Student: The target is the iron-sulfur cluster assembly protein CyaY from Rhodospirillaceae.

Target sequence: MTMDLSRFNTLADDTIEAIADKVDDLLGDKIDADLQGGILTMTIGGGGGQYVVNKNGPMRQVWLASPVSGAWHFEWDESGHWLSTREPKLALDAILAQELNDRFGVTVAF

Starting minibinder: SEEEIEQQLYGEFLHYLNANGKDILEVTEEEGKKGIREFFKESYGIDVEEVDPKLLEKLLARLERLKERLRRRRQ

Co-folded model of the target and the binder:
Amino acid sequence: MTMDLSRFNTLADDTIEAIADKVDDLLGDKIDADLQGGILTMTIGGGGGQYVVNKNGPMRQVWLASPVSGAWHFEWDESGHWLSTREPKLALDAILAQELNDRFGVTVAF
Amino acid sequence: SEEEIEQQLYGEFLHYLNANGKDILEVTEEEGKKGIREFFKESYGIDVEEVDPKLLEKLLARLERLKERLRRRRQ
């Protein structure tokens, strides 16, 4: 069954805002986070490119473009995670945490 | 709505740039115009003349404003 669009928008917007806030608070000296028009762009210092996180309303998905691992599409799982639509099933927050922690040698969670 | 469609297309365009290995800050205005034309052709099979010119201007303007915001945050 397709999730209600209003509920999807609330969950996705909350997720994207939380990521932006956490990155700004904990990695702001290494990453420039810009959230405008519902699109989060995180610019990695040292020429590391950009992560792009946005939502796709028609498909009820959150999308990630990673300069490390490429494109991911996620659907909300009622267990409380945005899970990838394809195998392997990975959570959005786990992918971001793994890649950013590996890049910067830190331990952050999203 | 027209705003929702613009936002979706802009997000797809940014993903297109990422998929082609482009650093947003290094994309000149002229490269941005070319990139939008290529995006529509490759992703939708549409030549630029078949796309509303105002839509193309809005996407480019969004890109240029993003670049300006990102530059202000850097030293």

Every structure and outcome here comes from computation, not experiment.

The first trial is E12Q. In the binder's first helix, E12 rests against target W63. What happens without its charge?

Tutor: The variant is inferior by the score. Q12 still meets W63, while binder L70 replaces L66 against target D34. The charge may matter, but the contacts don't show why.

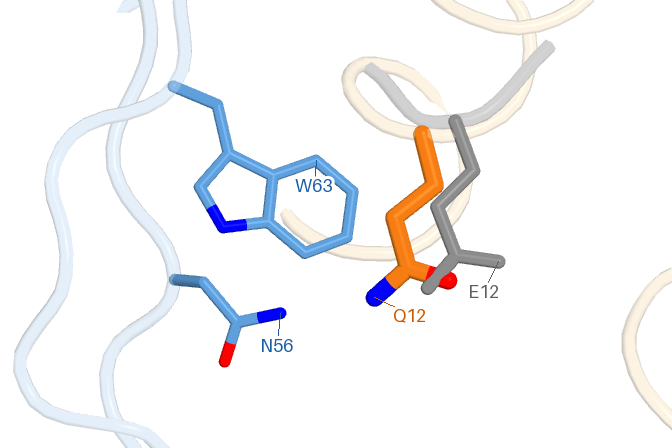
E12Q beside target N56 and W63, with the old side chain gray, the new one orange and target residues blue. These views use one predicted model apiece and draw its polar contacts as dashes; the text follows the consensus of the predictions, so the two can differ.

Student: What about Y10W? On the same helix, Y10 lies against target I39.

Tutor: It is superior by the score and becomes the incumbent. W10 only grazes I39. Binder G11 gains a backbone hydrogen bond to target N54, and binder H15 trades target V52 and N54 for A71 and H73. The benefit may come from the helix settling differently.

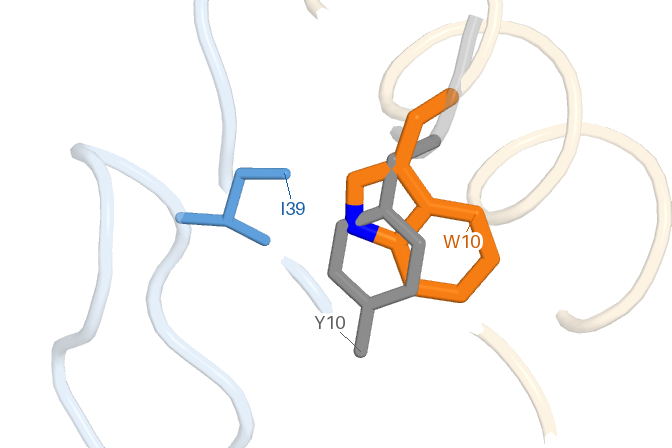
Y10W beside target I39.

Student: E12 now hydrogen-bonds to target N56 as well as touching W63. How does E12P fare?

Tutor: It is predicted to be very harmful, and no reliable bound arrangement emerges. Proline lacks the backbone hydrogen a helix needs, so it probably distorts this stretch.

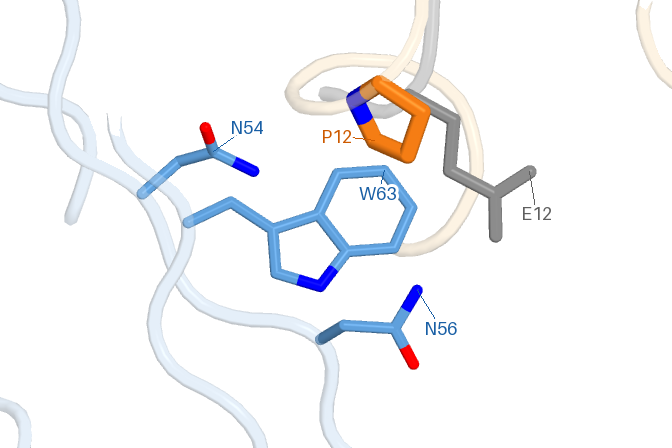
E12P with target N54, N56 and W63.

Student: In the binder's loop, D23 touches target G49 and hydrogen-bonds to Q50. What does D23A do?

Tutor: The result is far inferior by the score, with no trustworthy placement on the target. Alanine cannot make that side-chain bond, which may anchor the loop.

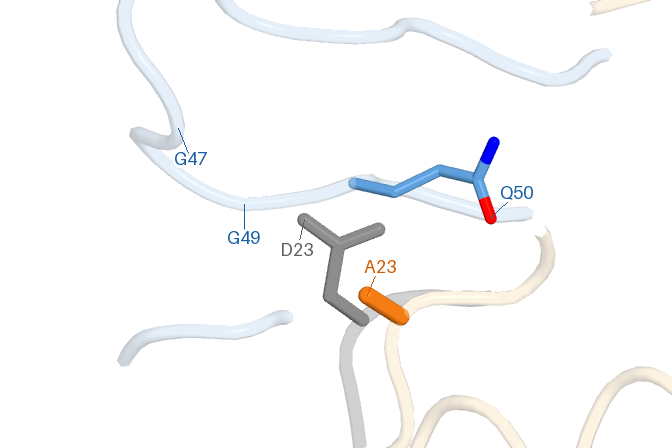
D23A near target G47, G49 and Q50.

Student: Next is H15I. In the first helix, H15 contacts target W63, L64, A65 and A71, and hydrogen-bonds to H73.

Tutor: That edit is predicted to be harmful. I15 keeps the first three and adds target V52 and N54, but loses A71 and H73. Binder G11's hydrogen bond and binder R73's salt bridge to target D34 also go. Nonpolar packing apparently fails to repay those losses here.

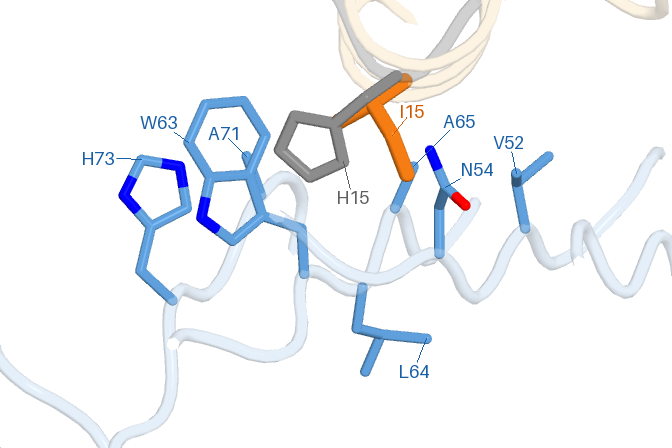
H15I among target V52, N54, W63, L64, A65, A71 and H73.

Student: And G11L, where the glycine's backbone bonds to target N54?

Tutor: By the score it is far inferior, and the complex cannot be modelled with confidence. The helix probably passes too close to the target to leave room for leucine.

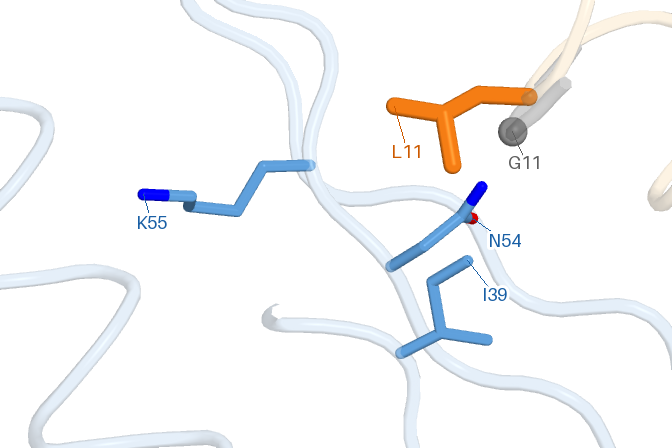
G11L with target I39, N54 and K55.

Student: Binder loop residue I24 leans on target Q50 and bonds to it through the backbone. What comes of I24D?

Tutor: It is predicted to be very harmful, leaving the binder's position uncertain. Aspartate could still offer the backbone bond, so the likely problem is a charge where nonpolar packing is needed.

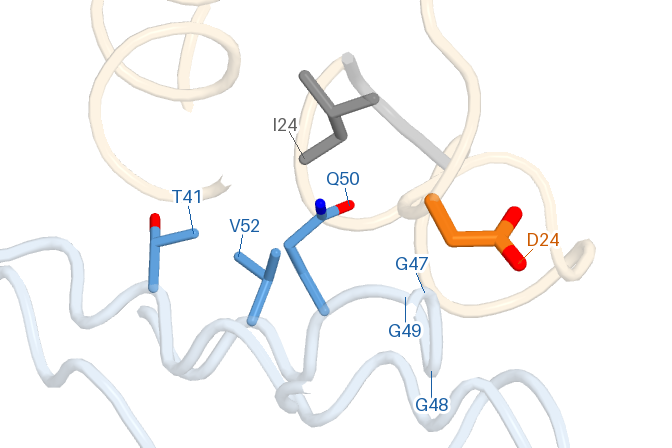
I24D, laid onto the earlier design's pose, with target T41, G47, G48, G49, Q50 and V52.

Student: In the binder's third helix, R69 touches target D34 and Q36, forming a salt bridge with D34. How about R69H?

Tutor: The variant is far inferior by the score and yields no dependable complex. Histidine is shorter and mostly uncharged, so it presumably cannot sustain the bridge.

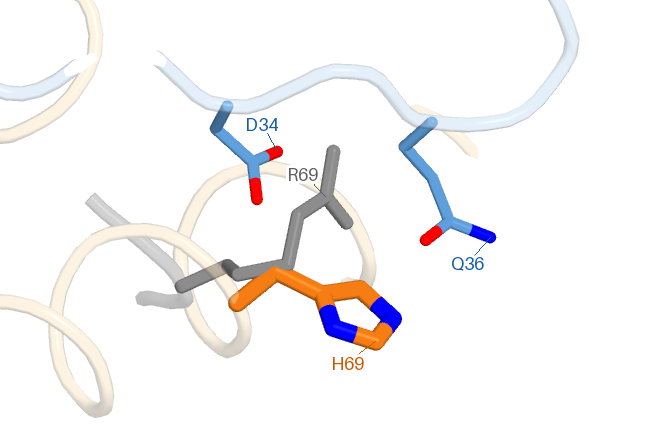
R69H beside target D34 and Q36.

Student: What does H15V do to the histidine's contacts with target W63, L64, A65, A71 and H73?

Tutor: On this incumbent it is predicted to be very harmful. V15 retains only W63 and A65, and binder G11 loses its bond, though binder N18 gains packing against target Q50. Valine may cover too little surface for this design's other contacts to compensate.

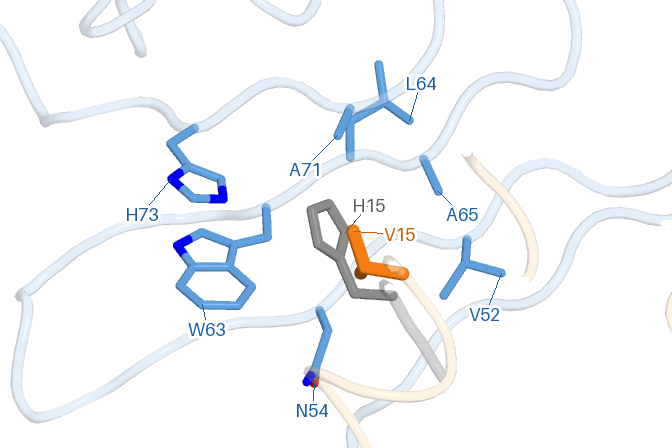
H15V among target V52, N54, W63, L64, A65, A71 and H73.

Student: And I24V, at the loop residue that packs and bonds with target Q50?

Tutor: It is predicted to be harmless, without displacing the incumbent. V24 keeps both interactions, suggesting that a smaller nonpolar side chain suffices.

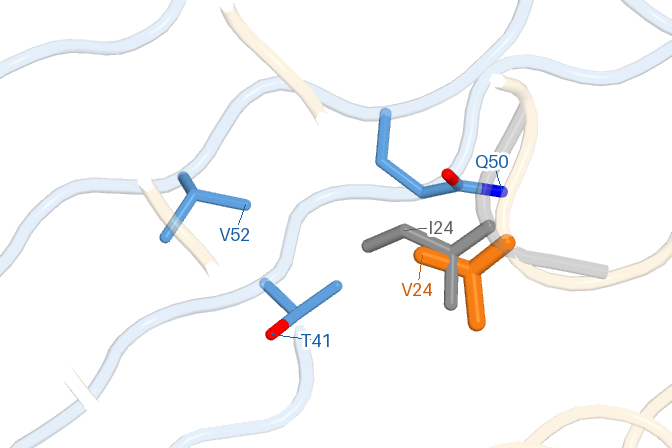
I24V with target T41, Q50 and V52.

Student: R73, in the binder's third helix, forms salt bridges with target D32 and D34 and bonds to A33's backbone. What follows from R73A?

Tutor: The design is far inferior by the score. A73 only touches D32, and the first helix loses contacts with target V52, A71 and H73. Arginine's reach and charge likely secure the binder at this acidic patch.

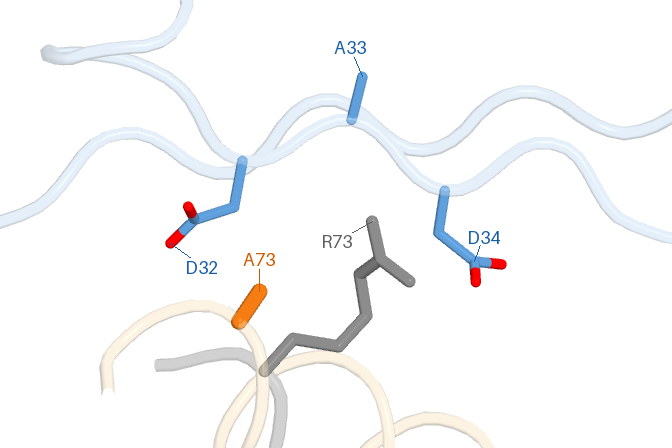
R73A beside target D32, A33 and D34.

Student: Then comes N18V. In the first helix, N18 bonds to target Q50's backbone and touches V52 and A65.

Tutor: This is far superior by the score, and N18V joins Y10W in the incumbent. V18 gives up the hydrogen bond but keeps V52 and A65, while binder A19 gains target G70. Valine probably suits those nonpolar neighbors better than an amide, which is costly to remove from water.

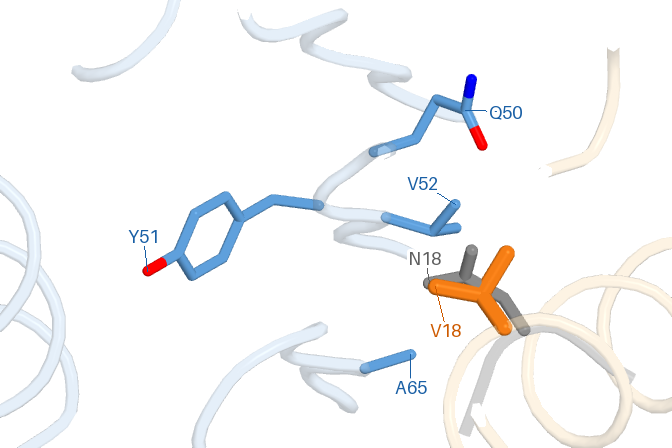
N18V with target Q50, Y51, V52 and A65.

Student: L63, in the binder's third helix, has no consistent target contact. Does L63F matter?

Tutor: It is about level by the score and is not kept. F63 finds no lasting partner either, which may explain the tie, although binder A19 loses target A65 and G70.

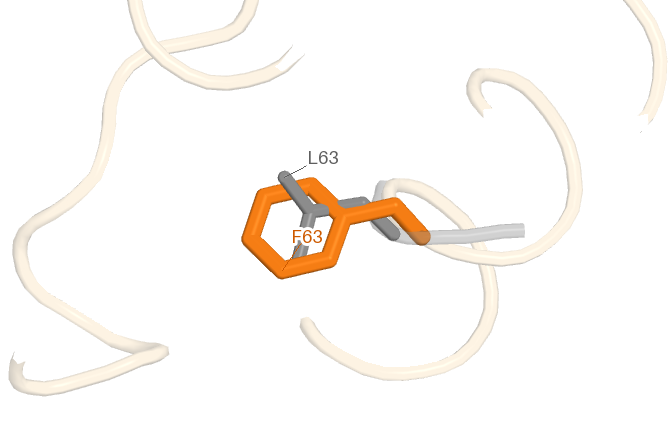
L63F, with no target residue close enough to draw.

Student: Binder loop residue L25 just brushes target T43 and Q50. What about L25Y?

Tutor: The edit is predicted to be harmful. Y25 settles against T43, so the contacts don't explain the decline.

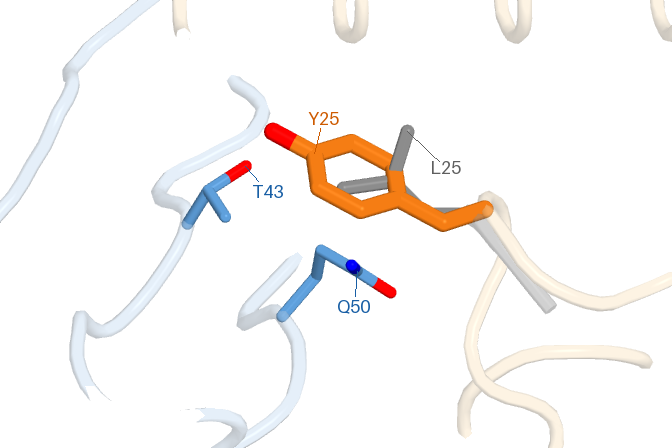
L25Y beside target T43 and Q50.

Student: How does I24L fare, given isoleucine's packing and backbone bond with target Q50?

Tutor: It is predicted to be harmless, and the incumbent stays. L24 preserves both, which seems enough, even though the binder loses contact with target G70 and hydrogen bonds to H73 and Q36.

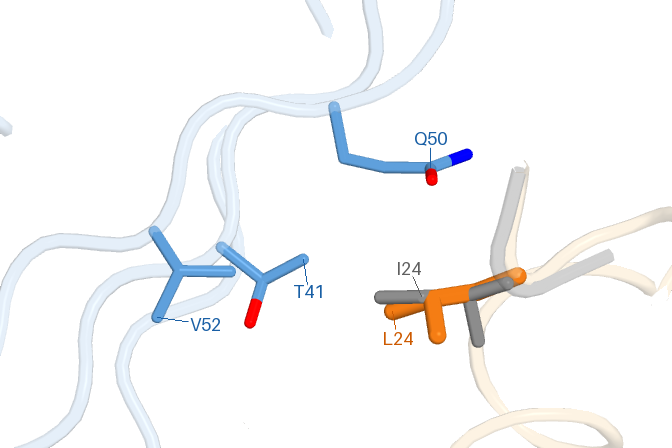
I24L with target T41, Q50 and V52.

Student: What about H15V with V18 present? H15 still meets target W63, L64, A65, A71 and H73.

Tutor: This time it is roughly even by the score, and is not carried forward. V15 touches target V52, W63 and A65, while binder G11 loses its bond and binder A19 loses A65. Only N18V separates this trial from the earlier H15V, so V18's packing plausibly makes the histidine less necessary.

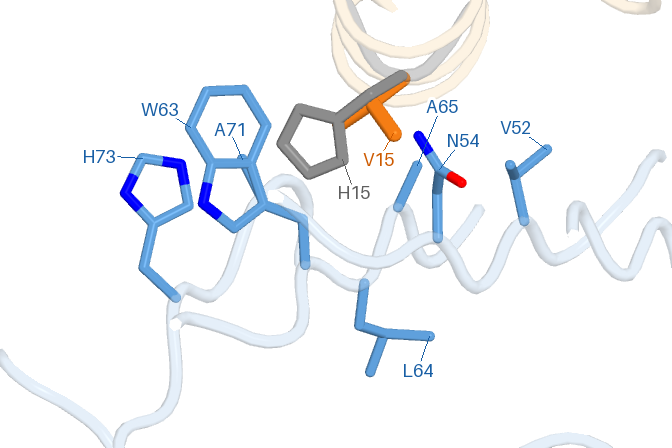
H15V in the V18 design, among target V52, N54, W63, L64, A65, A71 and H73.

Student: Which design ranks best overall?

Tutor: Y10W/N18V, which is far superior to the start by the score and has a confidently predicted interface.

Its sequence: SEEEIEQQLWGEFLHYLVANGKDILEVTEEEGKKGIREFFKESYGIDVEEVDPKLLEKLLARLERLKERLRRRRQ

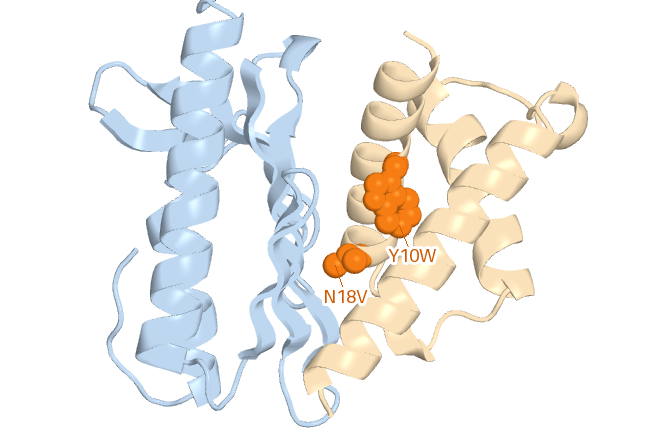
The final complex, with the target pale blue, the binder pale orange and the Y10W/N18V side chains as orange spheres.

Student: What does this target want from a binder?

Tutor: The predictions favor a first helix lying close against the target's strands, with nonpolar binder L14 and V18 on target V52, and V18 and A19 on target A65. On that helix they prefer tryptophan to tyrosine at 10, tiny glycine at 11, and glutamate at 12 beside target N56 and W63. Histidine at 15 spans the surface around W63, with valine matching it only alongside V18.

In the binder's loop, they favor aspartate at 23 and isoleucine, valine or leucine at 24, both positions holding target Q50. In the third helix, they favor long, positive arginines at 69 and 73 around target D34.

They disfavor bulk at binder position 11, proline or glutamine at 12, a negative charge at 24, tyrosine at 25, and removing the charged side chains at 23, 69 or 73.